How does a small helical protein grip a surface that is mostly hydrocarbon? The site on this target, an LmbE family protein from Pseudanabaena, is rich in leucine and isoleucine, which offer no side-chain hydrogen bonds. Polar partners are limited to the backbone and a few residues such as serine and arginine.

Target sequence: MQDLRVKKIRRLIGYKIMQMLSCILQLALQISSKTLAISQKSVIIFAPHQDDETLGCGGLIALKRERGIPVKVVFITDGQLSGSGNIEVKDVINIRKKEALEALNILGIAPSDIYFINQKDGSLQELCQQQQQQLVNQLVGFIASFNAEEIYVPHRHDCHPDHEASYKLVVQAIALSGLKVDLWQYPVWMLWQNPLNPQINLQSLLNCYHISIKSVQKKKQQAIACYQSQIISANPEFLFRFYADCEIFFRD

Starting binder, 90 residues: SMEENVKEESLAREQKQAEMLKMLKAAKAQAKKDYKQIMKNLRAYFDSLENPDEDFKNMKFSDAGDDYQTIDTFLSMMIELFEAAQKRNQ

In silico complex, binder last:
């Protein structure tokens, strides 16, 4: 009994320390990183789930769209695992699809520039080689047909299995396409979840860039608010990380 | 002017980077002092026991060392980020 109480107290202290370190990491990257200038290059955003693109890239999307730059969004999974309680899977998928269309409309993206692959949420790391190849070929199709110049995908160490798998699949698709594209990685969970992840080394953190989204931050917040099914159960401190006046991107 | 605003923002950013670097170096120095005091306290406590539990003793020293190494490594990485930023400004 005494040992269990001491272990609980040490866990609570450890959690508070980890939250403080995650804040320090985010601030350090925002302040120390290189400035990313908005280019005129056309963009594909690959998002594993409906909300990742707005959380990680909502400011970038709005800035590009205000300049008339083409941006397409491709959702890899159907987002079904975020359902709670008694909500049927097909209802979760349809709710998240509707929320994504509304959020992206606020950011300046028309429905004709939004694509849903509908891979089963939570399955990306479990795909057999044939299923992986089919998905990679589909990603190649998007990359080639859109003639995209910049690609955004979650960070390879974002602390989420579908995000890390999406990075690997997109890298394979770029290589198979033979096209020369600028690949950018956006964090969603990594700056919140595990600031001490040993896979995130100094060299990768030095390849960090920031972009000011101050002029479009209200649009980004409005787009986030469209994802009611996701924000109702989210940690408010996690969501607040995406209200910063900049966005962070990594390049290898 | 537009040029003056860019210069003012760049200077303010450089000043913030310098302040953060100073704070991180101070935090790293303080973490080392705290670690030394914790190790001293642990040694005094276990030296005061007639038959200390060696597994418990080893766990406490190991935990203290792991905590310090984790914090020190993290702070060193943050310091290197800001030192790299200062280099780019030169």
């Amino acid at each position: 009994m005494q040992d269990l109480r001491v272990k609980k107290i040490r866990r609570l202290i450890g959690y508070k320390i980890m939250q403080m370190l995650s804040c320090i990491l985010q601030l350090a990257l925002q302040i120390s990183s290189k400035t990313l200038a908005i280019s005129q290059k056309s963009v594909i955003i690959f998002a594993p789930h409906q909300d990742d693109e707005t959380l990680g890239c909502g400011g970038l999307i709005a800035l590009k769209r205000e300049r008339g730059i083409p941006v397409k969004v491709v959702f890899i999974t159907d987002g079904q695992l975020s359902g709670s309680g008694n909500i049927e899977v097909k209802d979760v998928i349809n709710i998240r699809k509707k929320e994504a269309l509304e959020a992206l409309n606020i950011l300046g993206i028309a429905p004709s520039d939004i694509y849903f692959i509908n891979q089963k949420d939570g399955s990306l790391q479990e795909l057999c080689q044939q299923q992986q190849q089919q998905l990679v070929n589909q990603l190649v199709g998007f990359i080639a047909s859109f003639n995209a110049e910049e690609i955004y995908v979650p960070h390879r160490h974002d602390c989420h299995p579908d995000h890390e798998a999406s990075y690997k699949l997109v890298v394979q698709a770029i290589a198979l396409s033979g096209l020369k594209v600028d690949l950018w990685q956006y964090p969603v969970w990594m700056l919140w979840q595990n600031p001490l992840n040993p896979q995130i080394n100094l060299q990768s953190l030095l390849n960090c860039y920031h972009i000011s989204i101050k002029s479009v931050q209200k649009k980004k917040q409005q787009a986030i608010a469209c994802y009611q099914s996701q924000i109702i159960s989210a940690n408010p401190e996690f969501l607040f990380r995406f209200y910063a006046d900049c966005e962070i991107f990594f390049r290898d | 002017s537009m040029e003056e605003n860019v210069k003012e923002e760049s200077l303010a950013r450089e000043q913030k980077q310098a302040e953060m670097l100073k704070m991180l170096k101070a935090a790293k120095a303080q973490a080392k002092k705290d670690y030394k005091q914790i190790m001293k306290n642990l040694r005094a406590y276990f030296d005061s026991l007639e038959n200390p539990d060696e597994d418990f003793k080893n766990m406490k020293f190991s935990d203290a060392g792991d905590d310090y190494q984790t914090i020190d490594t993290f702070l060193s990485m943050m310091i290197e980020l800001f030192e790299a930023a200062q280099k780019r400004n030169q």

Every structure and binding outcome here is computed, not measured.

## Lys16 and Phe82

Q: Binder Lys16 rests against target Ile31, and binder Phe82 against target Ala28, Ile31 and Ser32. Does K16R+F82N bind at least as well as the starting design?

A: No, it is predicted to fall far short, so the start remains the running best. Arg16 still touches target Ile31, while Asn82 trades the ring's packing for a hydrogen bond to target Ser32. Lost nonpolar contact is a plausible cause, though the mutations are not tested separately.

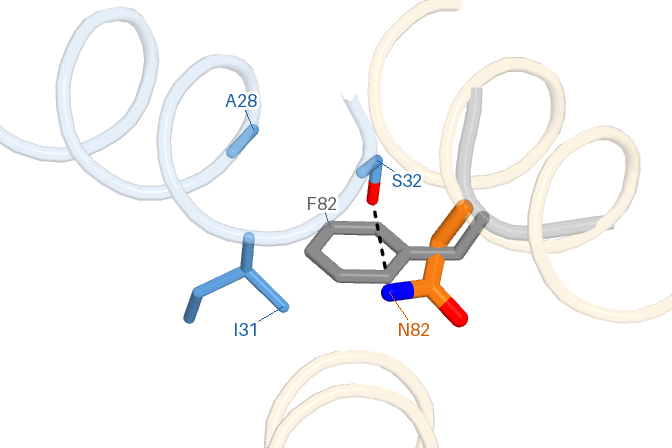
F82N beside target Ala28, Ile31 and Ser32, with the old side chain gray, the new one orange and target residues blue. In every panel, a dashed line is a polar contact in that particular model; the text counts only contacts that most of the models share.

## Asp63

Q: Binder Asp63, on the second helix, only grazes target Arg10. Does D63F make the association less stable?

A: No, predicted stability is about the same, and the mutation is not kept. Phe63 also just brushes that arginine, so neither charge nor ring seems to matter much here.

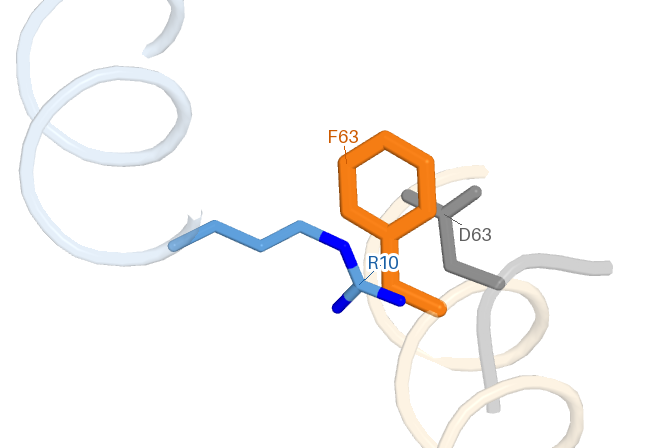
D63F near target Arg10.

## Phe56

Q: Binder Phe56, also on the second helix, makes no lasting contact with the target. What's the verdict on F56L?

A: Neutral, with predicted binding essentially unchanged. Leu56 stays clear of the target too, which probably explains it. The running best keeps Phe56.

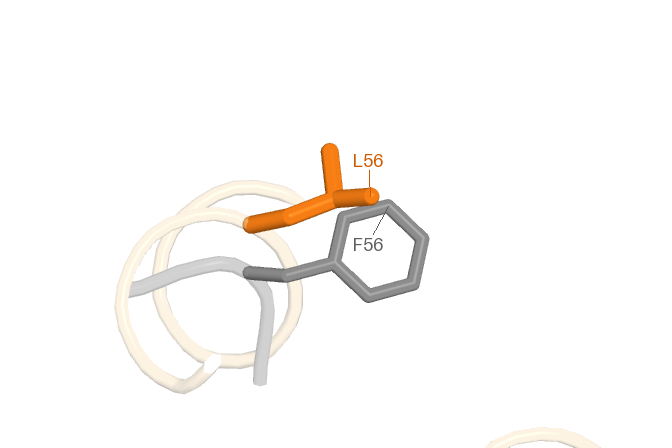
F56L, with no target residue near enough to draw.

## Arg13 and Met77

Q: On the binder's first helix, Arg13 hydrogen-bonds to target His210 and the backbone of Gln30, Ile31 and Ser33. On the second, Met77 lies against target Leu202 and Leu205. Should I expect R13Q+M77L to boost binding?

A: Yes, a boost is predicted, and this variant becomes the running best. Gln13 retains only the packing and backbone bond with target Ile31, while Leu77 meets the same leucines as methionine did. The less flexible leucine may fit them at lower cost, but this variant alone cannot assign credit.

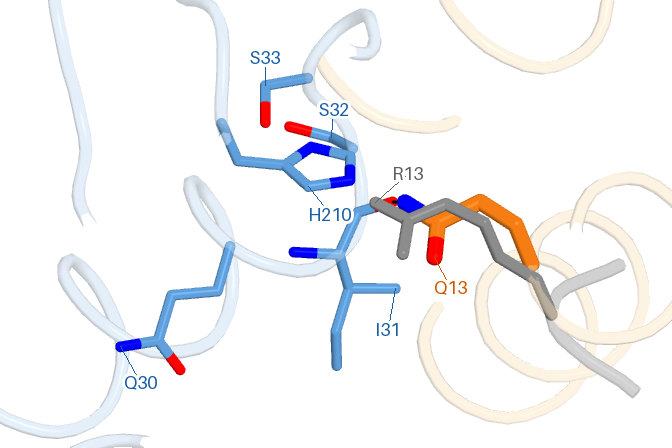
R13Q beside target Gln30, Ile31, Ser32, Ser33 and His210.

## Gln13

Q: Binder Gln13 touches target Ile31 and bonds to its backbone. What is the binding consequence of Q13R?

A: Predicted binding is about the same, so Gln13 stays. Arginine recovers its hydrogen bonds to no benefit, perhaps because water competes for them. Since this variant differs from the start only by M77L, that mutation likely accounts for the earlier gain.

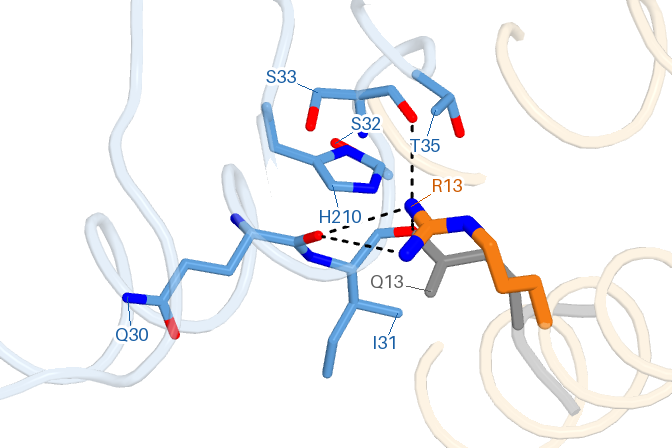
Q13R beside target Gln30, Ile31, Ser33 and His210.

## Lys16 and Met78

Q: Binder Lys16 now skims target Ile31, and binder Met78 sits against target Leu25. I need a binder at least as good as the running best, so does K16P+M78E clear that bar?

A: No, it is predicted to miss by a wide margin and is dropped. The model finds no reliable binding arrangement. Proline may disrupt the first helix, and glutamate would put a charge against hydrocarbon; either could be responsible.

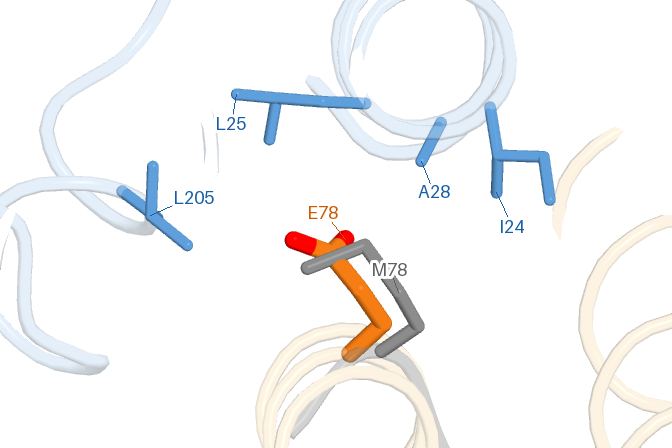
M78E laid onto the earlier design's pose, near target Ile24, Leu25, Ala28 and Leu205.

## Arg88

Q: Near the binder's end, Arg88 hydrogen-bonds to the backbone of target Ser32 and leans on target Lys34, despite their like charges. Does R88I destabilize the association?

A: Yes, the complex is predicted to be less stable, so Arg88 stays. Ile88 hardly reaches target Lys34 and Leu206. The lost bond and packing apparently outweigh any relief from repulsion.

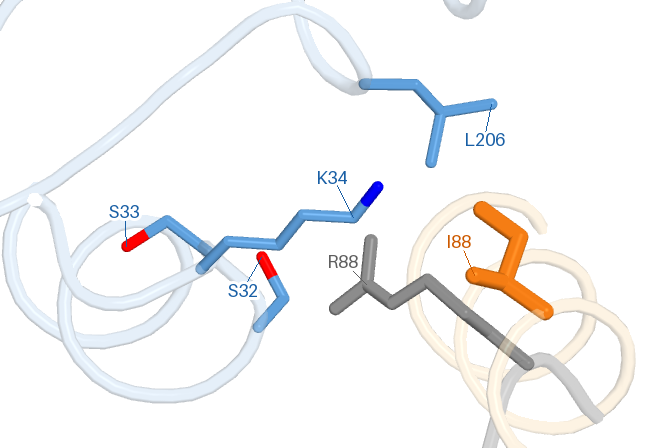
R88I near target Ser32, Lys34 and Leu206.

## Phe74

Q: Binder Phe74 nestles among target Leu21, Ile24, Leu25 and Leu196. What's the verdict on F74L?

A: Unfavourable, with much weaker predicted binding, so Phe74 is retained. Leu74 reaches only target Leu21 and Pro195. It is still hydrophobic, but probably too small to span the patch that the ring covers.

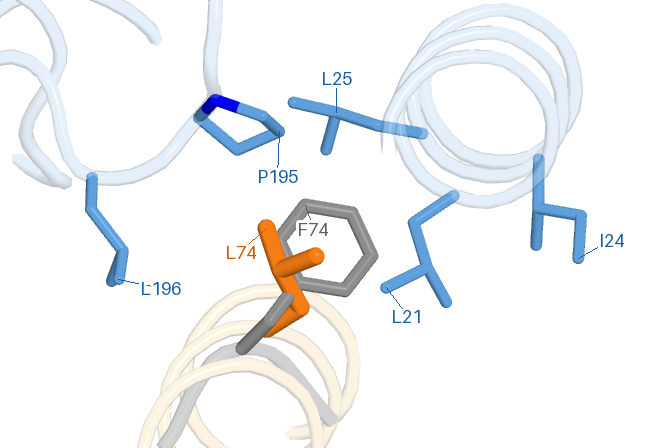
F74L among target Leu21, Ile24, Leu25, Pro195 and Leu196.

## Leu81

Q: Binder Leu81 contacts target Ser32, Leu202, Leu205 and Leu206. Should I expect L81M to strengthen binding?

A: No, expect a steep decline, and the running best stands. Met81 gains target Ala28 and Leu29 but leaves Leu202 and Leu206. Leucine's branched shape seems to fit this cluster in a way that an unbranched chain does not.

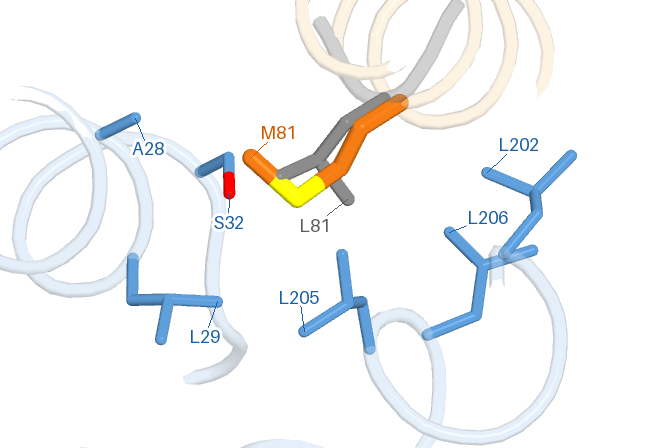
L81M among target Ala28, Leu29, Ser32, Leu202, Leu205 and Leu206.

## Ala85

Q: Binder Ala85 sits against target Ser32. In short, what does A85V do to binding?

A: It enhances predicted binding, and the mutation joins R13Q+M77L in the running best. Val85 touches the same serine. Its extra bulk may fill the space more snugly, though no new contact explains the gain.

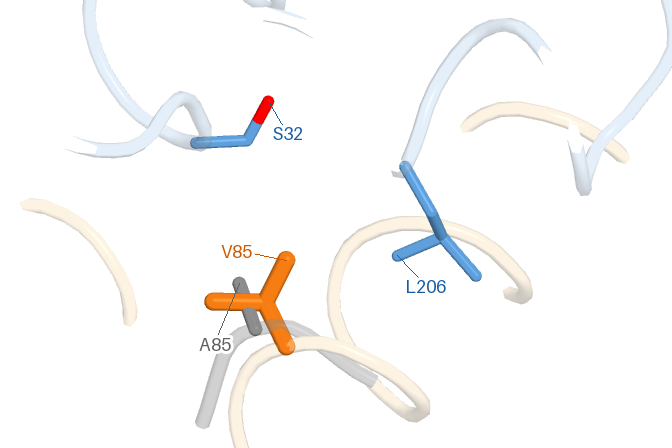
A85V near target Ser32 and Leu206.

## Gln13 alongside Val85

Q: With Val85 in place, binder Gln13 still bonds to the backbone of target Ile31. Does Q13R now at least equal the running best?

A: Yes, it is predicted to roughly match it, and without a gain Gln13 stays. Arg13 again bonds to target His210 and the backbone of Gln30, Ile31 and Ser33, but these bonds appear to add little.

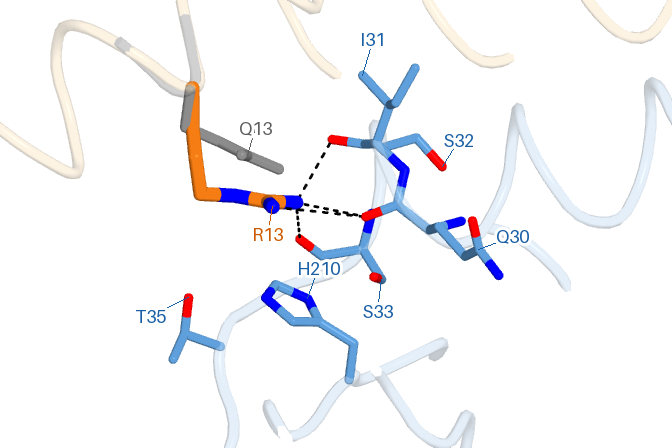
Q13R near target Gln30, Ile31, Ser33 and His210.

## Met20

Q: Binder Met20, on the first helix, touches target Leu27 in the running best. Does M20F make the complex less stable?

A: Yes, far less stable in the prediction, so Met20 stays. Phe20 adds contacts with target Ala28 and Ile31, while binder Val85 loses touch with target Ser32. The rigid ring may wedge the neighbouring helices out of position.

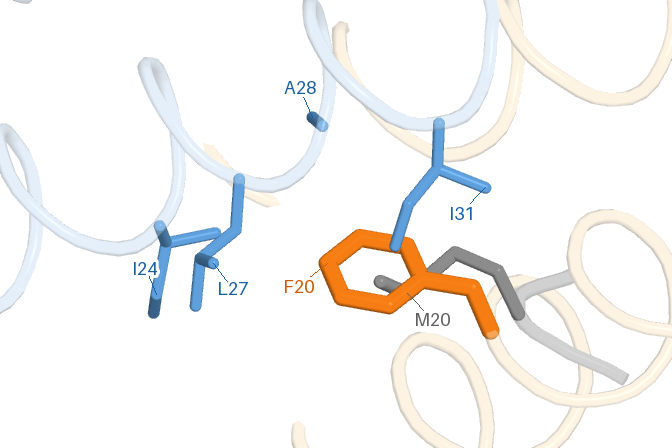
M20F beside target Ile24, Leu27, Ala28 and Ile31.

## Met78

Q: Binder Met78 lies against target Leu25. What's the verdict on M78K?

A: Strongly unfavourable for predicted binding, and it is discarded. As with the variant carrying glutamate here, no dependable complex emerges. Burying a charge of either sign against this leucine is probably costly, though only lysine is tested alone.

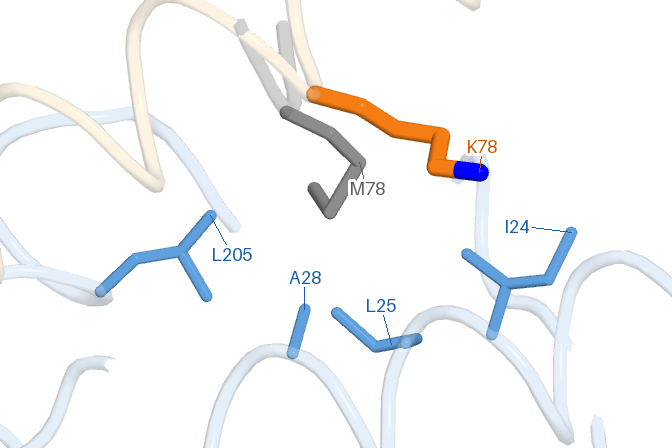
M78K overlaid on the earlier design's pose, near target Ile24, Leu25, Ala28 and Leu205.

## Thr70 and Leu81

Q: Binder Thr70 touches target Leu196, and binder Leu81 meets target Ser32, Leu202, Leu205 and Leu206. Is T70F+L81W likely to boost binding?

A: No, a large decline is predicted, and neither mutation is kept. Phe70 adds target Ile17, Met18 and Leu21, and Trp81 adds target Leu25, Ala28 and Leu29 while losing Leu206. However, binder Leu77 and Met78 lose their leucine partners. The added bulk may displace good packing, though neither mutation can be blamed alone.

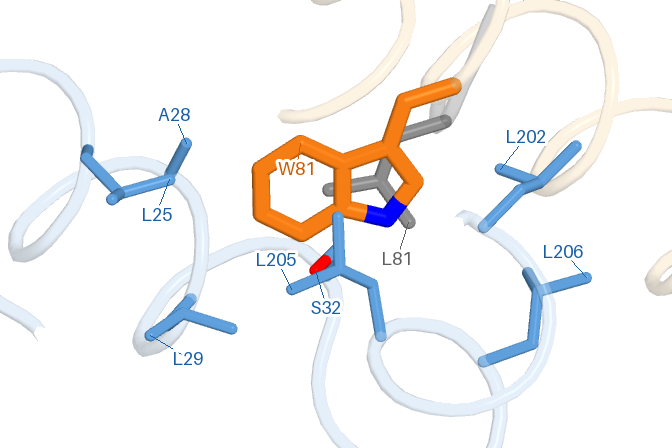
L81W among target Leu25, Ala28, Leu29, Ser32, Leu202 and Leu205.

## What this target wants

The best design carries R13Q+M77L+A85V and is predicted, with a confidently modelled interface, to bind far better than the start.

Final sequence: SMEENVKEESLAQEQKQAEMLKMLKAAKAQAKKDYKQIMKNLRAYFDSLENPDEDFKNMKFSDAGDDYQTIDTFLSLMIELFEAVQKRNQ

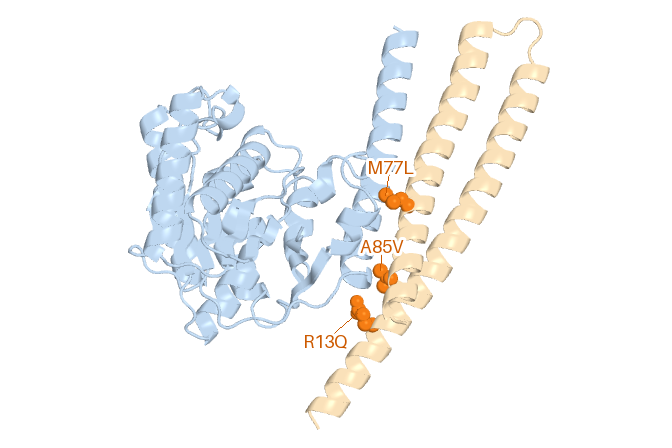
The final complex, with the target pale blue, the binder pale orange and side chains that differ from the start as orange spheres.

The predictions favor a closely fitted nonpolar face on the binder's second helix. That means a ring at position 74 for the patch around target Leu21 and Ile24, leucines at 77 and 81 for target Leu202 and Leu205, uncharged methionine at 78 for target Leu25, and valine at 85 against target Ser32. Phenylalanine probably belongs at 82, though it is changed only in a pair.

At the margins, the predictions favor binder Arg88 with its backbone hydrogen bond and flexible methionine at 20. Binder positions 13, 56 and 63 tolerate the alternatives tried. They argue against charge at 78, a smaller side chain at 74, methionine at 81, and large rings that gain contacts at their neighbours' expense.